A binder at this site on the metazoan N-terminal methionine N(alpha)-acetyltransferase NatE faces a mixed surface. Nonpolar side chains on the strands lie among charged and polar groups, and covering one kind risks stripping water from the other.

Target sequence: MTLGGGRTALGEVTTHNIKQLKKLNSVVFPVSYNDKFYKDVLQAGELARLAYYNDVVVGGVCCRIDLSEGQRRLYIMTLGCLAPYRRLGIGRLMLDHVLQYVEKDGSFDSIFLHVQVNNESAISFYQKFGFSIVETKPAYYKRIEPADAHVLLRAEQKTLRKTNEEQVNHPTVNGTMSNGPTTNNSNHHNPHQHYNGRAK

Starting nanobody (VHH) sequence: QVQLQESGGGLVQPGGSLRLSCAASGFTISNDVMSWVRQAPGEGREWVSSIKVSTGKKYYADSVKGRFTIARDNVKNTLYLLMDSLKSDDTAVYYCARIRLSSGGRVSWGQGTQVTVSS

Backbone model:
């Protein structure tokens, strides 16, 4: 469907296009992601999407479910697009997809993410969608300056309890990354440094 | 059962000032993030300001920096938002929110107080 000056769309991440997501992330973000990240993305369903402008991959969003401490929270690991395609509404398209997923699901307590502290445009972008700065983590990023990150959080109102189909032995999505730095076994490829805010 | 009660809203002319209060009962404001969030008619929620109570660190949206000040009074168990140089764009219902970091960011909301800036 086309509205306005260019055609935008979201698409599924598959084994056929995962290399495009890897290339996109390497260009957009100043941090790198390991093979485990991309394996998880292939299993993420609606929580990972590529963004297209006129059939060209120009952006992507990757999320996971965090189940730590009896909470169900959606973590935005990455959200960004290529610099020439920013300010075309692609960041909003990706974020709206995430917000719609949370609304339909109805069982999330919050959505949260990390943003580099000097990224004023990203902070303003998320604030317009009801995200609050709740914490600043010193030295969150290992290889870039400033190293500090804000934690942005949007509270969600839970709706009615899920239907019986969704209550049956739902396996825990790998959200062991919890509310803070987790154990270090998987840190060899910076799997817990997440970057957002290259989409606006 | 957490209870947050906002007050201090009202009608004010552009350039005017107001102080909003958020009285907390049923818990002590000590180890949480306290926030002000506003919602203008027909719009989504917009974050305004936060304070991390344990460190006193304060955060402001760009739209209010230099005009608004967040503060707390631990003796009175009350959060404040001091609003100066008010503009028509500041017209909204202002909500106080408690964000419990140890509970994964679980939020408790107050009922809101109306601020109207018009000439």
């Amino acid at each position: 469907m086309t509205l306005g000056g260019g055609r935008t769309a979201l698409g599924e991440v598959t084994t056929h296009n995962i290399k495009q997501l890897k290339k996109l992330n390497s260009v957009v973000f100043p941090v790198s992601y390991n093979d485990k990240f991309y394996k998880d993305v292939l299993q993420a369903g609606e929580l990972a999407r590529l963004a297209y402008y006129n059939d060209v991959v120009v952006g992507g969003v990757c999320c996971r479910i965090d189940l730590s401490e009896g909470q169900r929270r959606l973590y935005i690991m990455t959200l960004g697009c290529l610099a020439p395609y920013r300010r075309l509404g692609i960041g909003r398209l990706m974020l709206d997809h995430v917000l719609q997923y949370v609304e339909k699901d109805g069982s999330f307590d919050s959505i949260f993410l990390h943003v580099q502290v000097n990224n004023e445009s990203a902070i303003s972008f998320y604030q317009k969608f009801g995200f609050s700065i709740v914490e600043t983590k010193p030295a969150y990023y290992k290889r870039i300056e400033p190293a500090d990150a804000h934690v942005l959080l949007r509270a969600e109102q839970k709706t009615l309890r899920k239907t019986n189909e969704e209550q049956v032995n739902h396996p825990t999505v790998n959200g062991t990354m919890s509310n803070g730095p987790t154990t270090n076994n998987s840190n060899h490829h910076n799997p817990h440094q997440h970057y957002n805010g290259r989409a606006k | 059962q957490v209870q947050l009660q906002e007050s201090g809203g009202g009608l004010v002319q552009p350039g005017g000032s107001l102080r909003l209060s958020c009285a907390a009962s049923g818990f002590t404001i000590s180890n949480d993030v306290m926030s002000w969030v506003r919602q203008a008619p027909g719009e989504g929620r917009e974050w305004v300001s936060s304070i991390k109570v344990s460190t006193g660190k304060k955060y402001y949206a760009d739209s209010v920096k230099g005009r608004f000040t967040i503060a707390r009074d631990n003796v009175k168990n009350t959060l404040y938002l001091l609003m100066d140089s008010l503009k028509s764009d500041d017209t909204a219902v202002y909500y106080c929110a408690r964000i419990r970091l140890s509970s994964g960011g679980r939020v408790s909301w107050g009922q809101g107080t109306q601020v109207t800036v018009s000439s």

All structures and binding outcomes here come from computed models of the complex, and none is measured. Residues are numbered sequentially along each chain, without an antibody scheme. Each variant is built on the baseline, the best design so far, and every substitution is in the binder.

The I99F substitution in CDR3 compromises predicted affinity. The original isoleucine rests against target V134 and L153. With phenylalanine the binder cannot be placed reliably, so the contacts leave the loss unexplained.

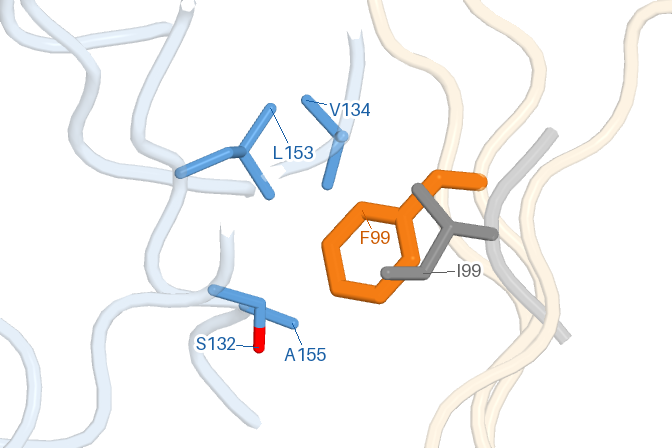
I99F near target S132, V134 and L153, with the old side chain gray, the new one orange and target residues blue. These views use one predicted model apiece and draw its polar contacts as dashes; the text counts only contacts that most of the models share.

Swap in R106P and the binder is expected to end up weaker. This CDR3 arginine lies against target Q71, while the proline variant has no dependable binding geometry. Proline may both sacrifice that contact and restrict the loop.

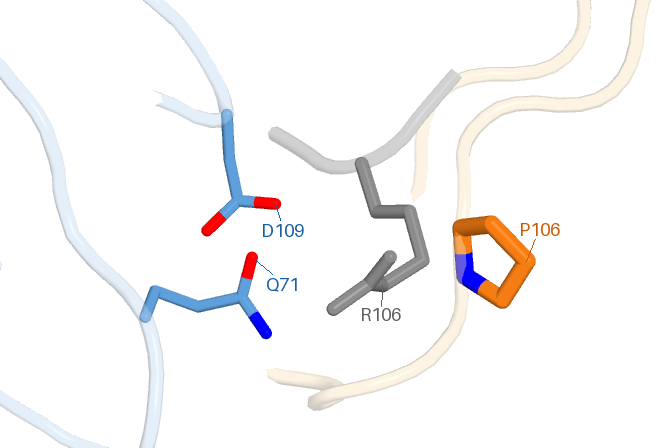
R106P overlaid on the earlier design's pose, near target Q71 and D109.

S50G likely disfavors complex formation. The CDR2 serine only grazes target S132 and I133, and the variant's placement is uncertain. Such light contacts do little to explain the drop.

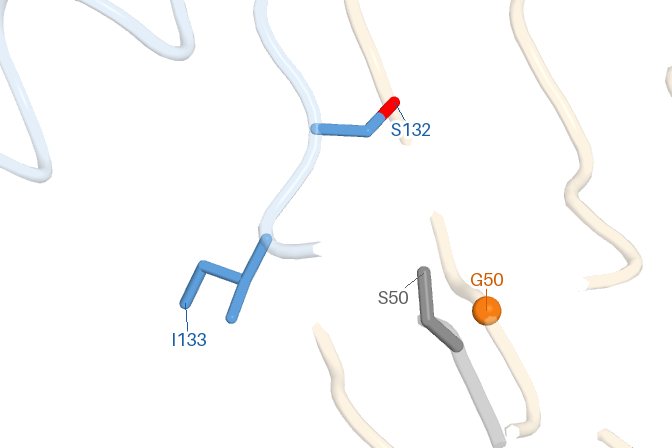
S50G beside target S132 and I133.

Applied to the baseline, V33L/G104W disfavors modelled binding. V33 in CDR1 touches target V134, and the backbone of G104 in CDR3 hydrogen-bonds to target R73. Either larger residue could crowd the interface, but no trustworthy complex emerges to show which.

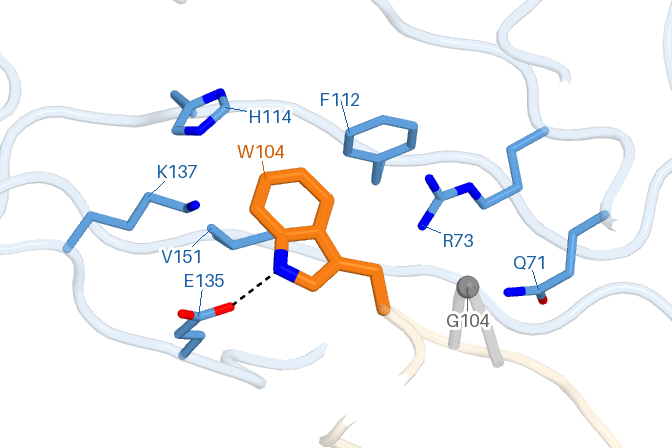
G104W with target Q71, R73, F112 and nearby residues.

The G105Y substitution greatly boosts predicted affinity and becomes the baseline. The CDR3 glycine merely brushes target S110 and L153. Tyrosine packs against target V134, E135, V151 and L153 and hydrogen-bonds to E135. It appears to suit this mixed patch because its ring can cover nonpolar surface while its hydroxyl offers a partner to the neighboring carboxylate.

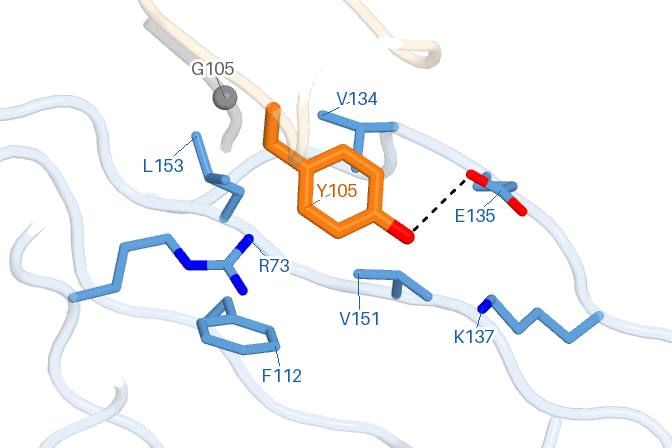
G105Y among target V134, E135, V151 and L153.

With R100E swapped in, the design is predicted to bind much like the baseline, which is kept. Neither residue at this CDR3 position holds a lasting target contact, probably why reversing the charge matters so little.

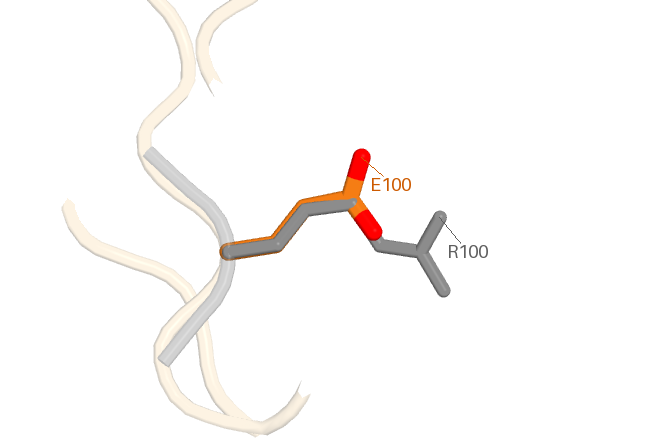
R100E, with no target residue close enough to draw.

G104S/Y105F is predicted to disfavor complex formation strongly. In the baseline, the G104 backbone hydrogen-bonds to target Q71 and R73, and Y105 to target E135. Phenylalanine lacks the hydroxyl, and serine allows fewer backbone shapes than glycine. The variant docks ambiguously, and either substitution could be responsible.

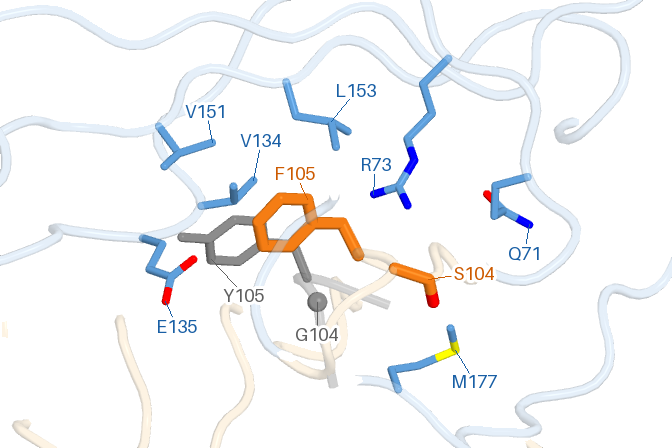
G104S/Y105F near target Q71, R73, V134 and E135.

On the same baseline, Y105D sharply disfavors computed binding and yields no convincing arrangement. Aspartate is too short to replace the ring across target V134, V151 and L153, and its charge may repel target E135.

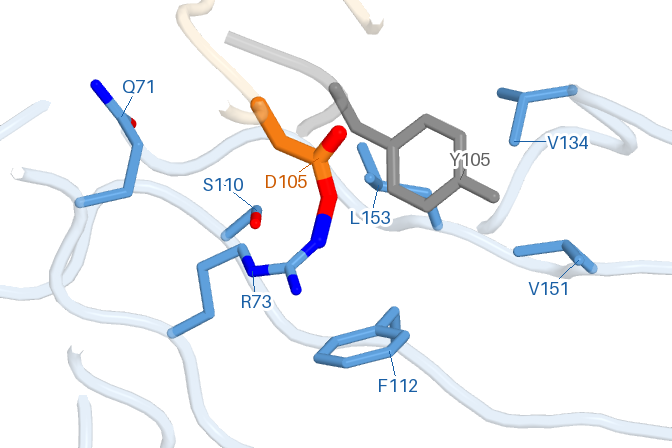
Y105D near target V134, V151 and L153.

The S103A substitution spares predicted affinity but is not carried forward. This CDR3 residue hydrogen-bonds to target Q71 through its backbone both before and after, so the hydroxyl seems dispensable. Binder D62 also gains a hydrogen bond to target S124, without evident benefit.

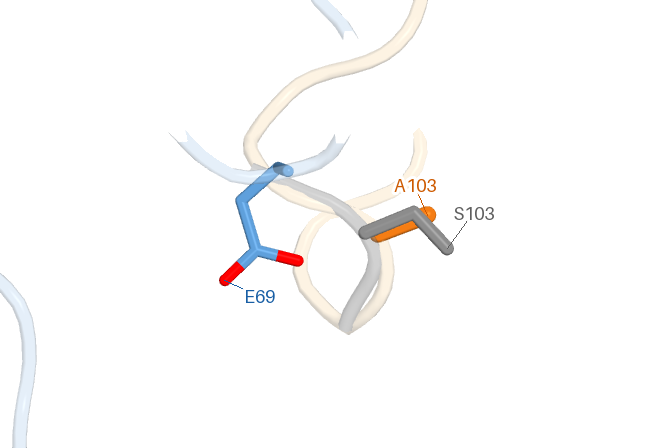
S103A beside target E69.

Swap in Y59T/I99G and the result is a far weaker predicted binder, with no settled orientation. Y59 in CDR2 normally leans on target I133, and I99 on target V134 and L153. Shrinking both plausibly removes nonpolar packing, though their effects cannot be separated.

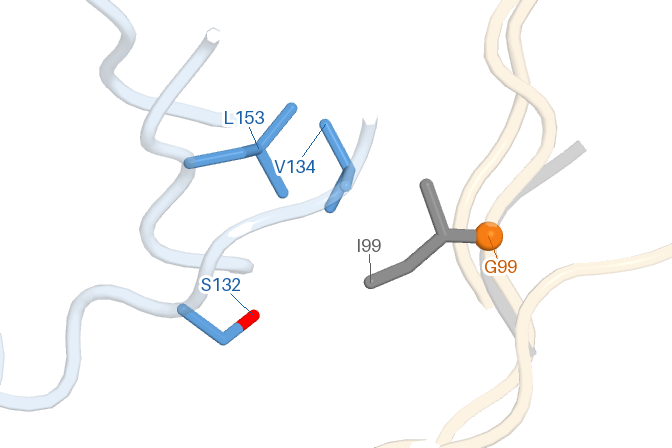
I99G overlaid on the earlier design's pose, near target S132, V134 and L153.

I99V/R106Y likely disfavors complex formation by a wide margin. Valine shortens the side chain facing target V134 and L153. Tyrosine replaces an arginine that lies along target Q71 and hydrogen-bonds to the backbone of target E69. Either could loosen CDR3, but the new contacts are too uncertain to read.

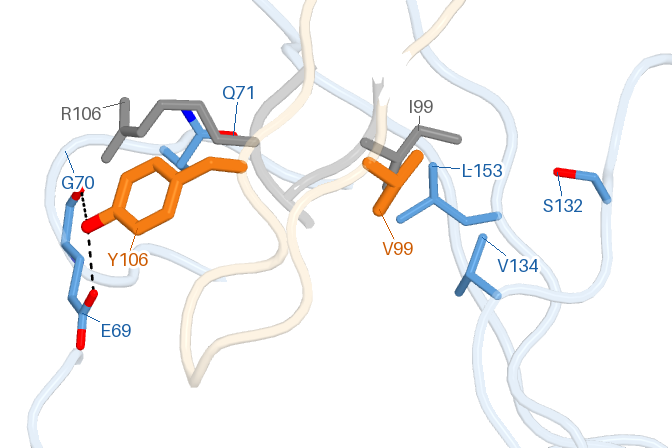
I99V/R106Y with target E69, Q71, V134 and L153.

Applied to the baseline, G104K is binding-neutral in the models, and glycine stays. The backbone hydrogen bonds to target Q71 and R73 survive, and lysine adds packing against target E69. Glycine is therefore apparently not essential here.

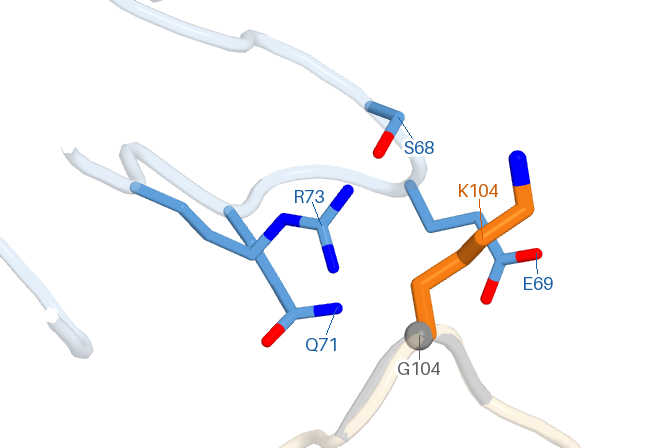
G104K near target E69, Q71 and R73.

The I99F/S102T pair boosts predicted affinity and becomes the baseline. F99 keeps the contacts with target V134 and L153 and extends to S132, which gains a hydrogen bond with binder S35 in CDR1. CDR3 position 102 makes no persistent target contact as either residue. In the framework, W47 loses its packing on target F131, and W109 its packing and hydrogen bond with target E156.

The broader ring is a plausible source of the gain, yet I99F alone hurt the starting design. Its effect may depend on Y105, T102 or both, and this variant does not isolate it.

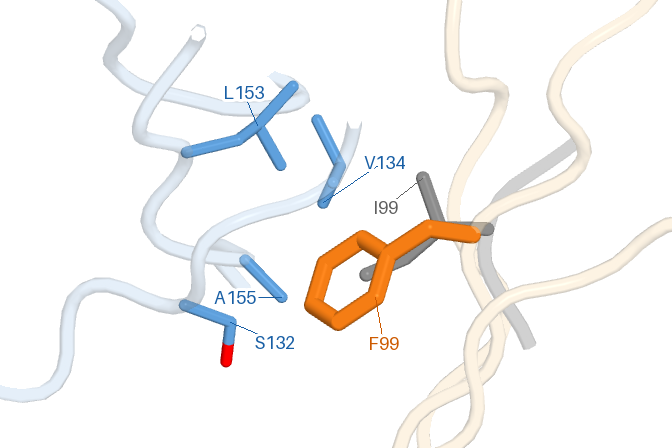
I99F with target S132, V134, L153 and A155.

With F99I/R106K swapped in, the binder is expected to be weaker. Isoleucine retains target V134 and L153 but gives up S132, and the S35 hydrogen bond disappears. Lysine only skims target Q71 and lacks arginine's bond to the target E69 backbone. Binder Y59 regains contact with target I133, apparently too little to compensate. Both substitutions may contribute.

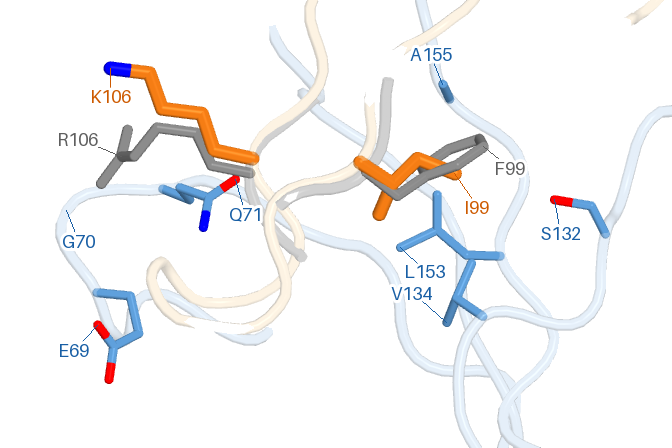
F99I/R106K with target E69, Q71, S132, V134 and L153.

Y105L is computed to disfavor complex formation heavily, leaving the binding mode unresolved. Leucine is nonpolar, but offers neither a flat ring for target V134, V151 and L153 nor a hydroxyl for E135. Hydrophobicity alone seems insufficient.

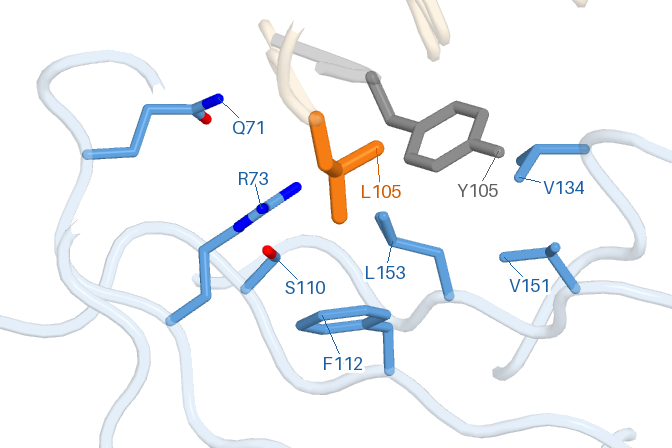
Y105L overlaid on the earlier design's pose, near target V134, V151 and L153.

Added to the baseline, V33Y/G104A strongly disfavors predicted binding. Tyrosine may be too large where V33 meets target V134, or alanine may disturb the backbone bonds to target Q71 and R73. Without a reliable model of the complex, the cause remains open.

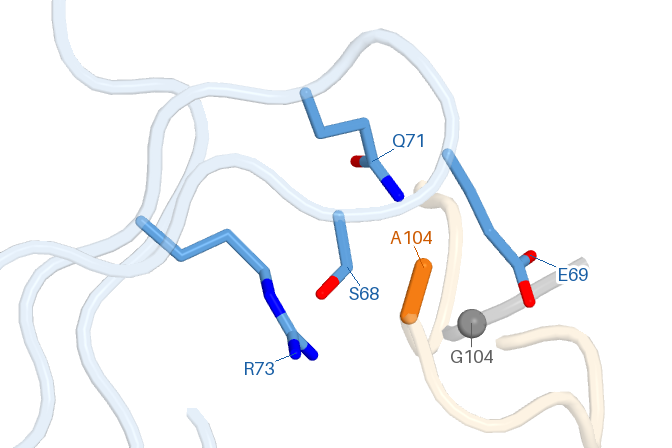
G104A near target E69, Q71 and R73.

The best design overall carries I99F/S102T/G105Y. It is predicted to bind far better than the start, with moderate confidence in the modelled interface.

Final sequence: QVQLQESGGGLVQPGGSLRLSCAASGFTISNDVMSWVRQAPGEGREWVSSIKVSTGKKYYADSVKGRFTIARDNVKNTLYLLMDSLKSDDTAVYYCARFRLTSGYRVSWGQGTQVTVSS

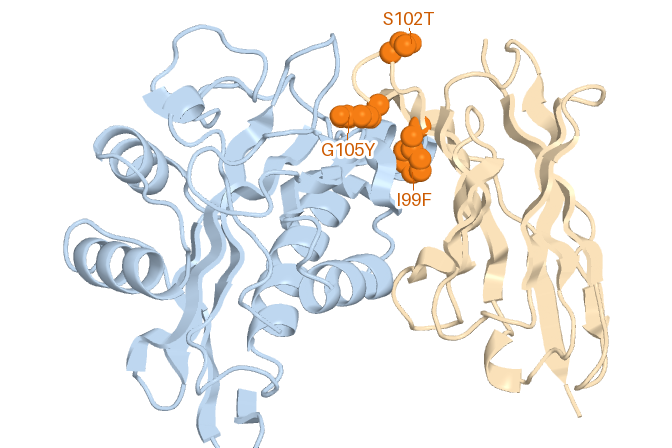
The whole final complex, with the target pale blue, the binder pale orange and side chains that differ from the start as orange spheres.

The predictions favor a binder that covers the nonpolar patch around target V134 and L153 while pairing with its polar rim. The clearest preference is tyrosine at binder position 105, which combines broad packing with a hydrogen bond to target E135. Alongside it, phenylalanine at 99 is favored together with T102, and the aliphatic V33 and L101 also cover target V134. At the rim, arginine at 106 and the backbone of 103 and 104 engage target E69, Q71 and R73. The framework extends the interface: R45 bonds to the backbone of target G130 and A155 and forms a salt bridge with E156, W47 meets target Q127 and S132, and W109 meets target A155 and Q157, though these residues are untested by substitution.

Binder positions 100, 103 and 104 tolerate glutamate, alanine and lysine respectively, without predicted gain. The models argue against glycine, aspartate or leucine at 105, proline at 106 and glycine at 50. On the weaker evidence of paired substitutions, they also discourage shrinking 99, enlarging 33, removing the Y105 hydroxyl, or exchanging R106 for lysine or tyrosine.